Engineer: How does the starting nanobody sit on its target, a Streptomyces phasin domain-containing protein?

Target: MSVIDKSTSRDAALQEAFSAEVDALYAQSACGEANAALQCALELRSFLAVAEEHLERVHNIAEADCQMGELSSDDLHRHDQWIEAAEANCDLYGSALDELLLTMPPPSHPNVPRAGPRPKVTATAPPAPPGPRAGAVQARRP

Starting binder: EVQLVESGGGVVQPGGSLRLSCVASRITGSLPFIAWYRQTPGNQRDWLATIDPLFFTFYADSVKGRFTVSRDNAKNTVYLQMNSLRPEDTALYYCRDPESGYWGQGTLVTVSS

Predicted starting complex, target first:
């Protein structure tokens, strides 16, 4: 199942920011029509989709073990550490995508000097996600 | 349904090393989670280590620092590298997919002088 077919917690925000459905956005990227911001956003979305599916799978394992009963304290500790690691992974990509989306639109006009620093938004390859080629914009990895 | 086959067991001297393999087949979706267990006669299976598709790893205190789990997703294989082996590490070693509940058939490791 490709990352395009998976939903993420940020799909609504992504679709609002780029005024298109997720599958259409990936199609724009595949055709070379995506700007750098969209390429970076889709790369982060692809990692987020994998991370959120992984967290759900970890939760399902932990729930199944609990429903069978007889968990040791070591089993419970292992599940807690695993869920925390999986959640942190989701937060990593989700927060990065949130930050990208917040910095995308330039202000419609620069404010007078009393406004804070001018928001110039500028804003990097894991194993390639399945599905469309991800565009690397920022270094957040090798 | 996933199938798991362990290999690499054998006889080794105390202080020696051995690498076990767990080959997963019939994968019908996402890459499996794999956990290693061992069992001595008359005892329950003890969890040793887990590796997941995103390479997160977890170890039982009894093997931390001596055992390392790794995976090669291109080969659908998970490895358990066992170093500084002791006679109490003698056991039947299993890999398990905790999502499906399936176990491999096990591979025997004997540590004796």
């Amino acid at each position: 199942m490709s990352v395009i077919d998976k939903s993420t917690s940020r799909d609504a925000a992504l679709q609002e920011a780029f005024s298109a459905e997720v599958d259409a956005l990936y199609a724009q990227s595949a055709c070379g029509e995506a700007n750098a911001a969209l390429q970076c956003a889709l790369e982060l979305r692809s990692f987020l989709a994998v991370a959120e599916e992984h967290l759900e799978r970890v939760h399902n394992i932990a729930e199944a073990d609990c429903q069978m009963g007889e968990l040791s304290s070591d089993d419970l500790h292992r599940h807690d550490q695993w869920i925390e690691a999986a959640e942190a992974n989701c937060d990593l990509y989700g927060s990065a995508l949130d930050e990208l989306l917040l910095t995308m639109p330039p202000p419609s006009h620069p404010n007078v000097p009393r406004a804070g620093p001018r928001p110039k938004v500028t804003a990097t390859a894991p194993p390639a996600p399945p599905g469309p080629r991800a565009g690397a914009v920022q270094a957040r990895r090798p | 349904e996933v199938q798991l086959v362990e290999s690499g067991g054998g006889v080794v001297q105390p202080g020696g090393s051995l690498r076990l393999s767990c080959v997963a087949s019939r994968i019908t979706g996402s890459l499996p989670f794999i956990a290693w267990y061992r069992q001595t006669p008359g005892n329950q299976r003890d969890w040793l280590a887990t590796i997941d598709p995103l390479f997160f790893t977890f170890y039982a205190d009894s093997v931390k620092g001596r055992f390392t789990v790794s995976r090669d997703n291109a080969k659908n294989t998970v490895y358990l590298q066992m170093n500084s082996l002791r006679p109490e590490d003698t056991a039947l070693y299993y890999c398990r997919d905790p999502e499906s509940g399936y176990w491999g058939q096990g591979t025997l490791v004997t540590v004796s002088s």

Analyst: Every structure and binding verdict here is predicted, not measured. Numbering is sequential along each chain, with no antibody scheme. The binder lies across target helices, with F33 of CDR1 against target H54, R57, V58, I61 and W82. In CDR2, D52 hydrogen-bonds to target H54 and W82, while T50, L54, F56 and F58 pack nearby. E99 of CDR3 forms a salt bridge with target R57.

Engineer: Should I prioritize the binder changes L31H, F33W and P98F?

Analyst: No, predicted binding falls sharply. Binder L31 had a backbone hydrogen bond to target R57, and both F33 and P98 met target I61. Two enlarged side chains may crowd that spot, but the variant has no reliable pose to confirm it.

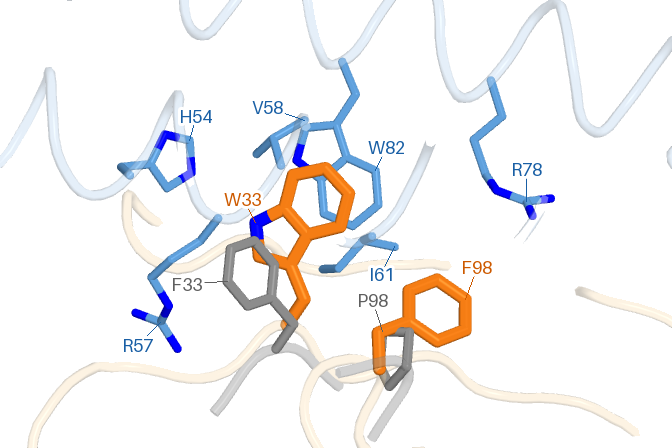
F33W and P98F overlaid on the earlier pose near target I61 and W82, with old side chains gray, new ones orange and target residues blue. Each close-up shows one of several predicted models, with close polar atoms joined by dashes; the discussion ignores those that don't recur across predictions.

Engineer: How would you classify P53E with F56Y?

Analyst: Strongly affinity-reducing, by prediction. Binder P53 only grazed target R57; E53 forms a salt bridge with it and hydrogen-bonds to target H54. Binder Y56 hydrogen-bonds to target N89 but gives up packing against H54 and A85. The pose shifts, and binder D52 loses its bond to target W82, so the new polar contacts may cost more than they return.

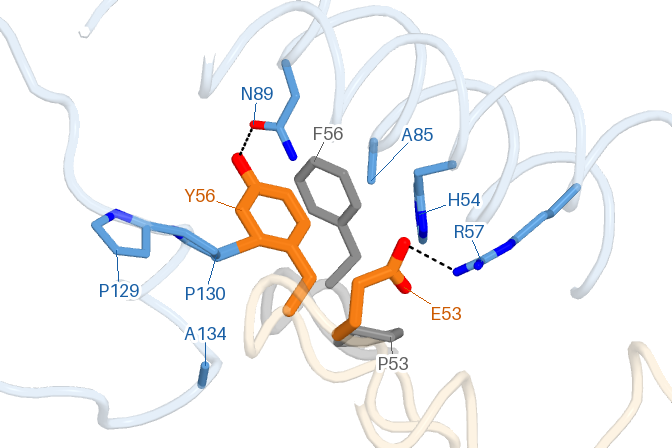
F56Y and P53E with target H54, R57, A85 and N89.

Engineer: Is the S30N, F33Y and L54I variant predicted to bind more strongly?

Analyst: No, it is predicted to bind far more weakly. Binder S30 was peripheral, F33 was central, and L54 rested on target V50 and H54. An added hydroxyl or altered branching could disturb that fit, though no dependable pose emerges.

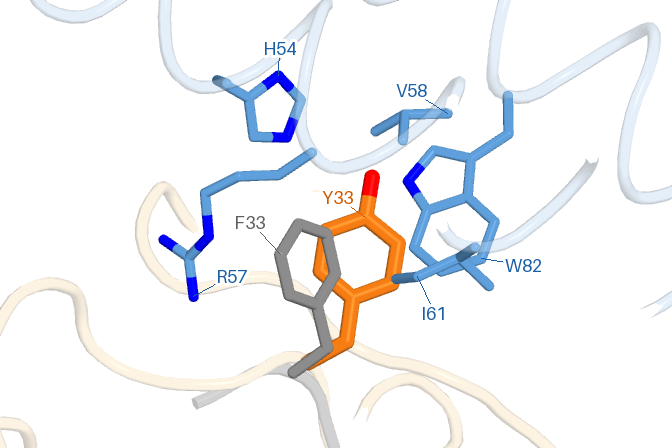
F33Y overlaid on the earlier pose among target H54, R57, V58, I61 and W82.

Engineer: Is T57I with F58L expected to enhance or reduce affinity?

Analyst: It is expected to enhance it, and becomes the working design. Binder position 57 has no stable contact either way. Binder L58 keeps the ring's contact with target W82 and trades Q81 for H79, while framework W47 moves from target R78 to D75 and H79. The smaller leucine may let the binder settle differently.

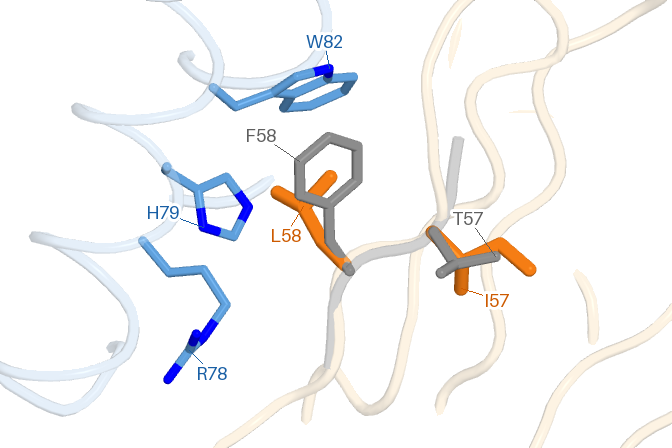
F58L and T57I near target R78, H79 and W82, with the old binder overlaid on the new pose.

Engineer: Do P32E, F56I and P98L deserve priority?

Analyst: Yes, predicted binding rises, and all three are carried forward. Binder E32 turns a glancing contact with target R57 into a salt bridge. Binder I56 keeps target W82 and A85 and adds A86, while binder L98 reaches target W82 as well as I61. Charge pairing and aliphatic packing plausibly outweigh what the shifted pose loses, including binder L31's backbone bond.

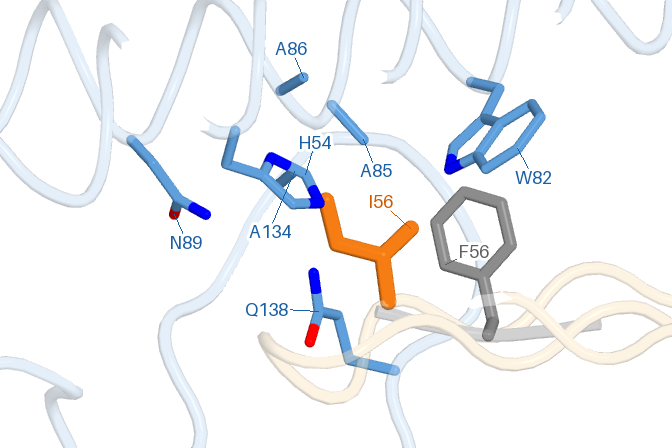
F56I with target H54, W82, A85, A86 and N89.

Engineer: Classify the trial with G29Y, S30R and G101N.

Analyst: Affinity-enhancing in the prediction, so these join the working design. Binder N101 in CDR3 lies against target M68, where glycine made no lasting contact. That may extend the interface, but the two CDR1 changes could also contribute indirectly, despite making no steady contact.

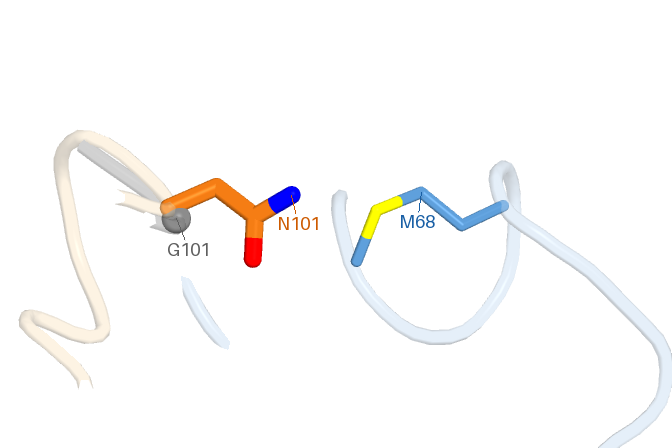
G101N with target M68.

Engineer: Do F33W, L98F and E99G give stronger predicted binding?

Analyst: No, it is computed to be much weaker. The larger rings still meet target I61, but glycine removes binder E99's salt bridge to target R57. As the pose moves, binder E32 loses its bridge too, and D52 loses its hydrogen bonds to target H54 and W82. Extra bulk seems a poor substitute for that polar network.

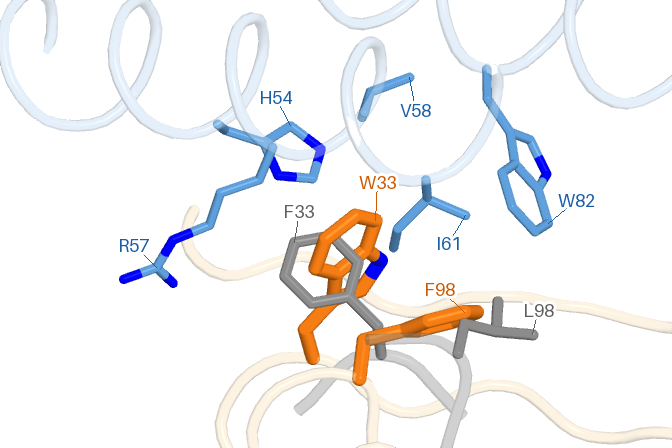
F33W and L98F with target H54, R57, V58, I61 and W82.

Engineer: Which way is affinity expected to move with L54G and I57W?

Analyst: It is expected to fall. Glycine removes the side chain with which binder L54 covered target V50 and H54, and binder W57, like the isoleucine, finds no stable partner. Lost hydrophobic packing is the likely cost.

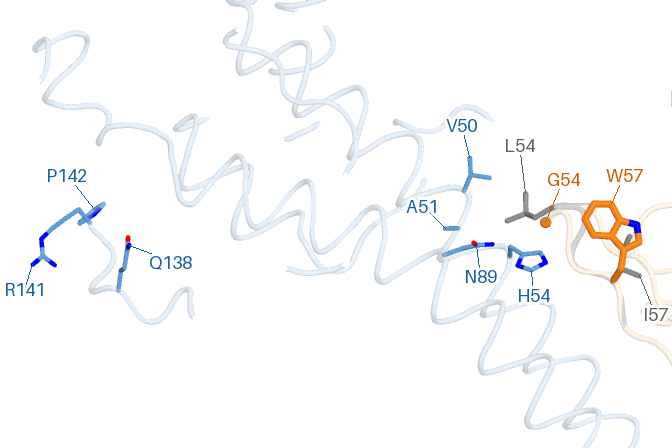
L54G and I57W with target V50, A51, H54 and N89.

Engineer: Should I prioritize T50M with L98M?

Analyst: No particular reason; predicted binding is about the same, and the working design stays. Despite a shifted pose, binder position 50 still meets target W82, and position 98 still meets target I61 and W82. Flexible, nonpolar methionine appears able to do the same jobs.

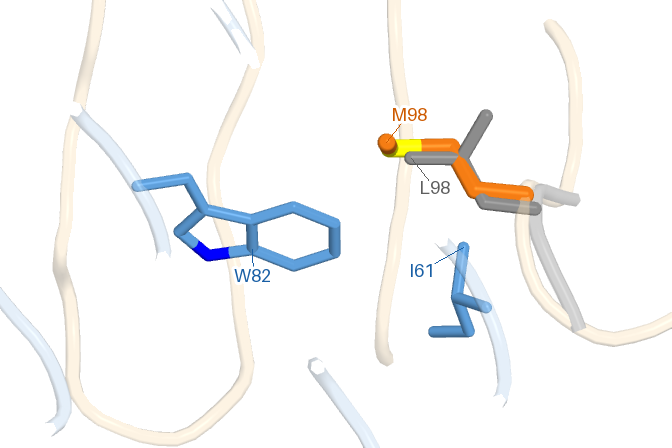
L98M with target I61 and W82.

Engineer: What class do I56R, I57V and N101D fall into?

Analyst: Strongly affinity-reducing, as modelled. Binder I56 fitted against target W82, A85 and A86, whereas arginine only brushes A85 and N89. Binder D101 scarcely reaches target M68, and position 57 remains unengaged. Charged groups probably suit these largely nonpolar patches badly.

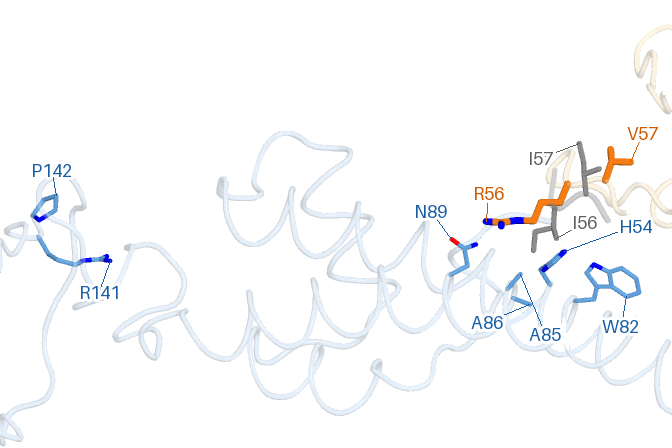
I56R and I57V with target W82, A85, A86 and N89.

Engineer: Is F55R with L58V predicted to bind more tightly?

Analyst: No, the prediction is weaker binding. Binder position 55 has no steady contact before or after, and valine at 58 still touches target W82. Binder L54 loses target V50, which suggests an indirect effect; the changed residues' own contacts do not explain the drop.

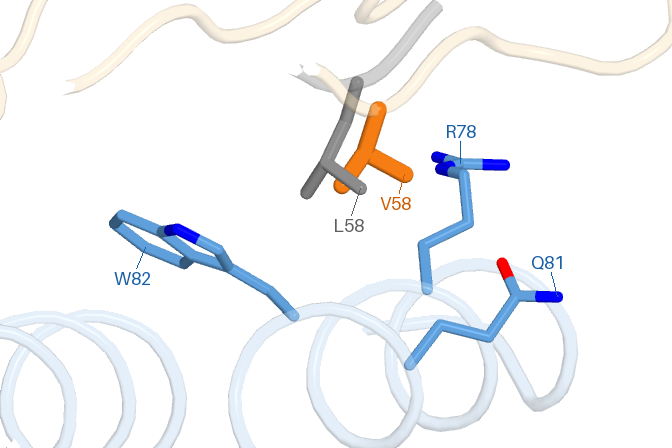
L58V with target R78, Q81 and W82.

Engineer: Are F55P, I56D and E99D expected to be enhancing or reducing?

Analyst: They are expected to reduce affinity greatly. Binder D56 merely skims the patch that isoleucine filled. The shorter binder D99 keeps the salt bridge to target R57 but loses I61, so charge alone may be insufficient. Binder P55 makes no lasting contact, though proline could reshape CDR2.

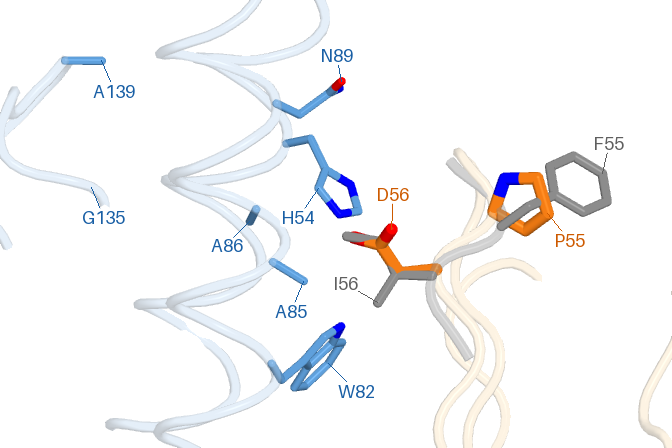
I56D and F55P with target H54, W82, A85 and A86.

Engineer: Would you prioritize E32L, F55D and L98P?

Analyst: No, predicted binding drops steeply. Binder L32 cannot form the salt bridge to target R57, P98 keeps target I61 but loses W82, and binder D55 has no stable partner. The shifted pose restores binder L31's backbone bond but brings binder R30 close to target R57, where like charges may repel.

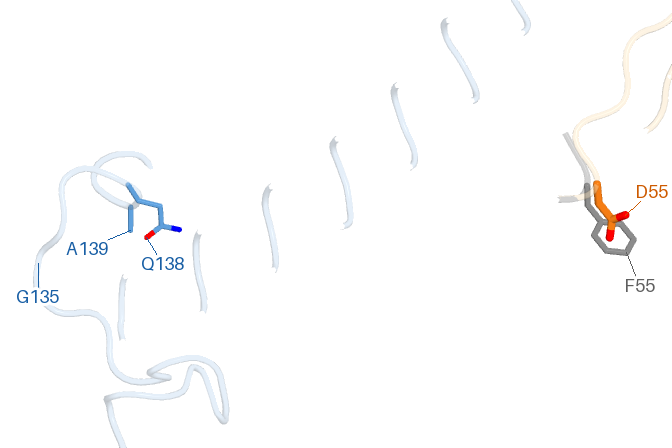
F55D with target G135, Q138 and A139.

Engineer: How do you classify F33I, L54F and L58Y?

Analyst: As strongly affinity-reducing in the prediction. Binder positions 33 and 54 both lose target H54. Binder Y58 adds target A85 to its W82 contact, but the pose shifts and binder I56 comes off target W82, A85 and A86. Side-chain shape seems to matter as well as hydrophobicity.

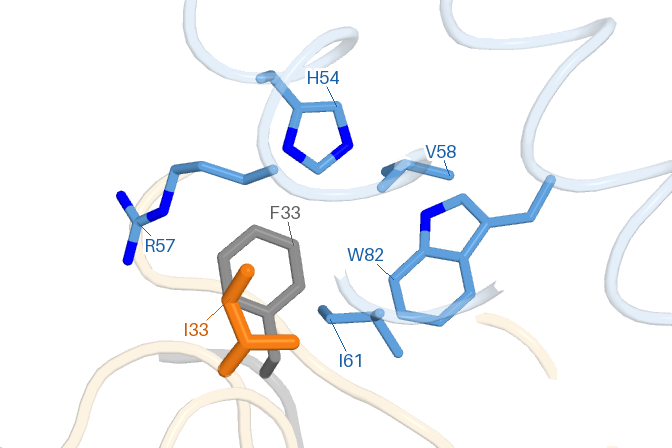
F33I with target H54, R57, V58, I61 and W82.

Engineer: Is F33Q with N101I predicted to bind more strongly?

Analyst: No, modelled binding is far weaker. Glutamine replaces the binder's central aromatic ring, and isoleucine replaces the asparagine beside target M68. Losing the ring is a plausible cause, but there is no trustworthy pose to inspect.

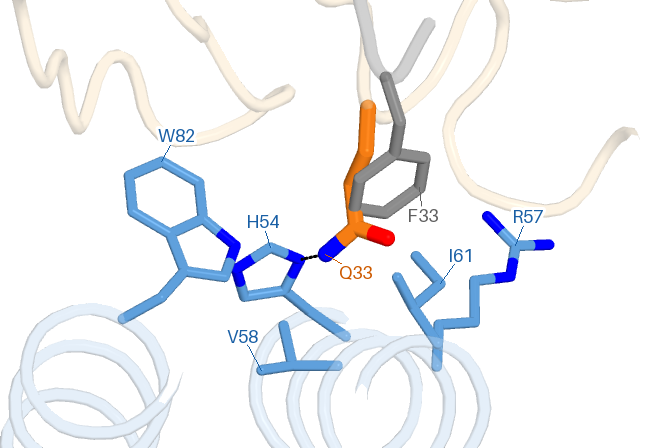
F33Q with target H54, R57, V58, I61 and W82.

Engineer: Which design comes out best overall?

Analyst: The one carrying G29Y, S30R, P32E, F56I, T57I, F58L, P98L and G101N. It is predicted to bind far better than the start, with a confidently modelled interface.

Final binder: EVQLVESGGGVVQPGGSLRLSCVASRITYRLEFIAWYRQTPGNQRDWLATIDPLFIILYADSVKGRFTVSRDNAKNTVYLQMNSLRPEDTALYYCRDLESNYWGQGTLVTVSS

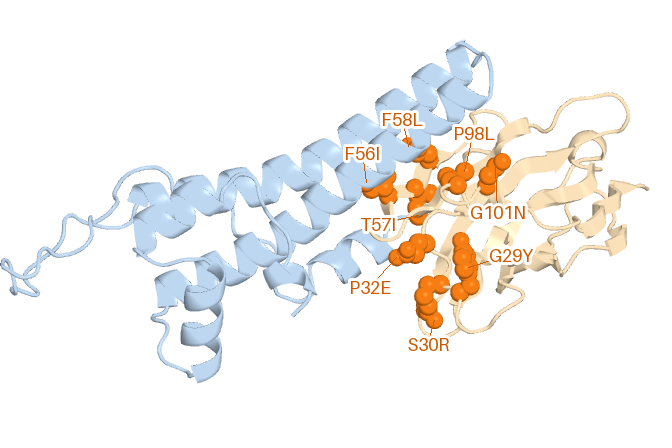
The final complex, with the target pale blue, the binder pale orange and side chains that differ from the start as orange spheres.

Engineer: What does this target want from a binder?

Analyst: The predictions favor closely fitted nonpolar side chains: binder F33 against target H54, I61 and W82; leucine at 54 against target V50; isoleucine at 56 against target W82, A85 and A86; and leucines at 58 and 98 around target W82. Methionines at binder 50 and 98 are tolerated together.

They also favor a polar network, with binder E32 and E99 pairing with target R57, binder D52 bonding to target H54 and W82, and binder R96 pairing with target D65. Neutral binder N101 adds contact with target M68.

They argue against replacing binder F33 or F55, putting charge at 56, stripping the side chain from 54, or giving up either glutamate. Every trial combines changes, so these preferences for individual positions remain inferences.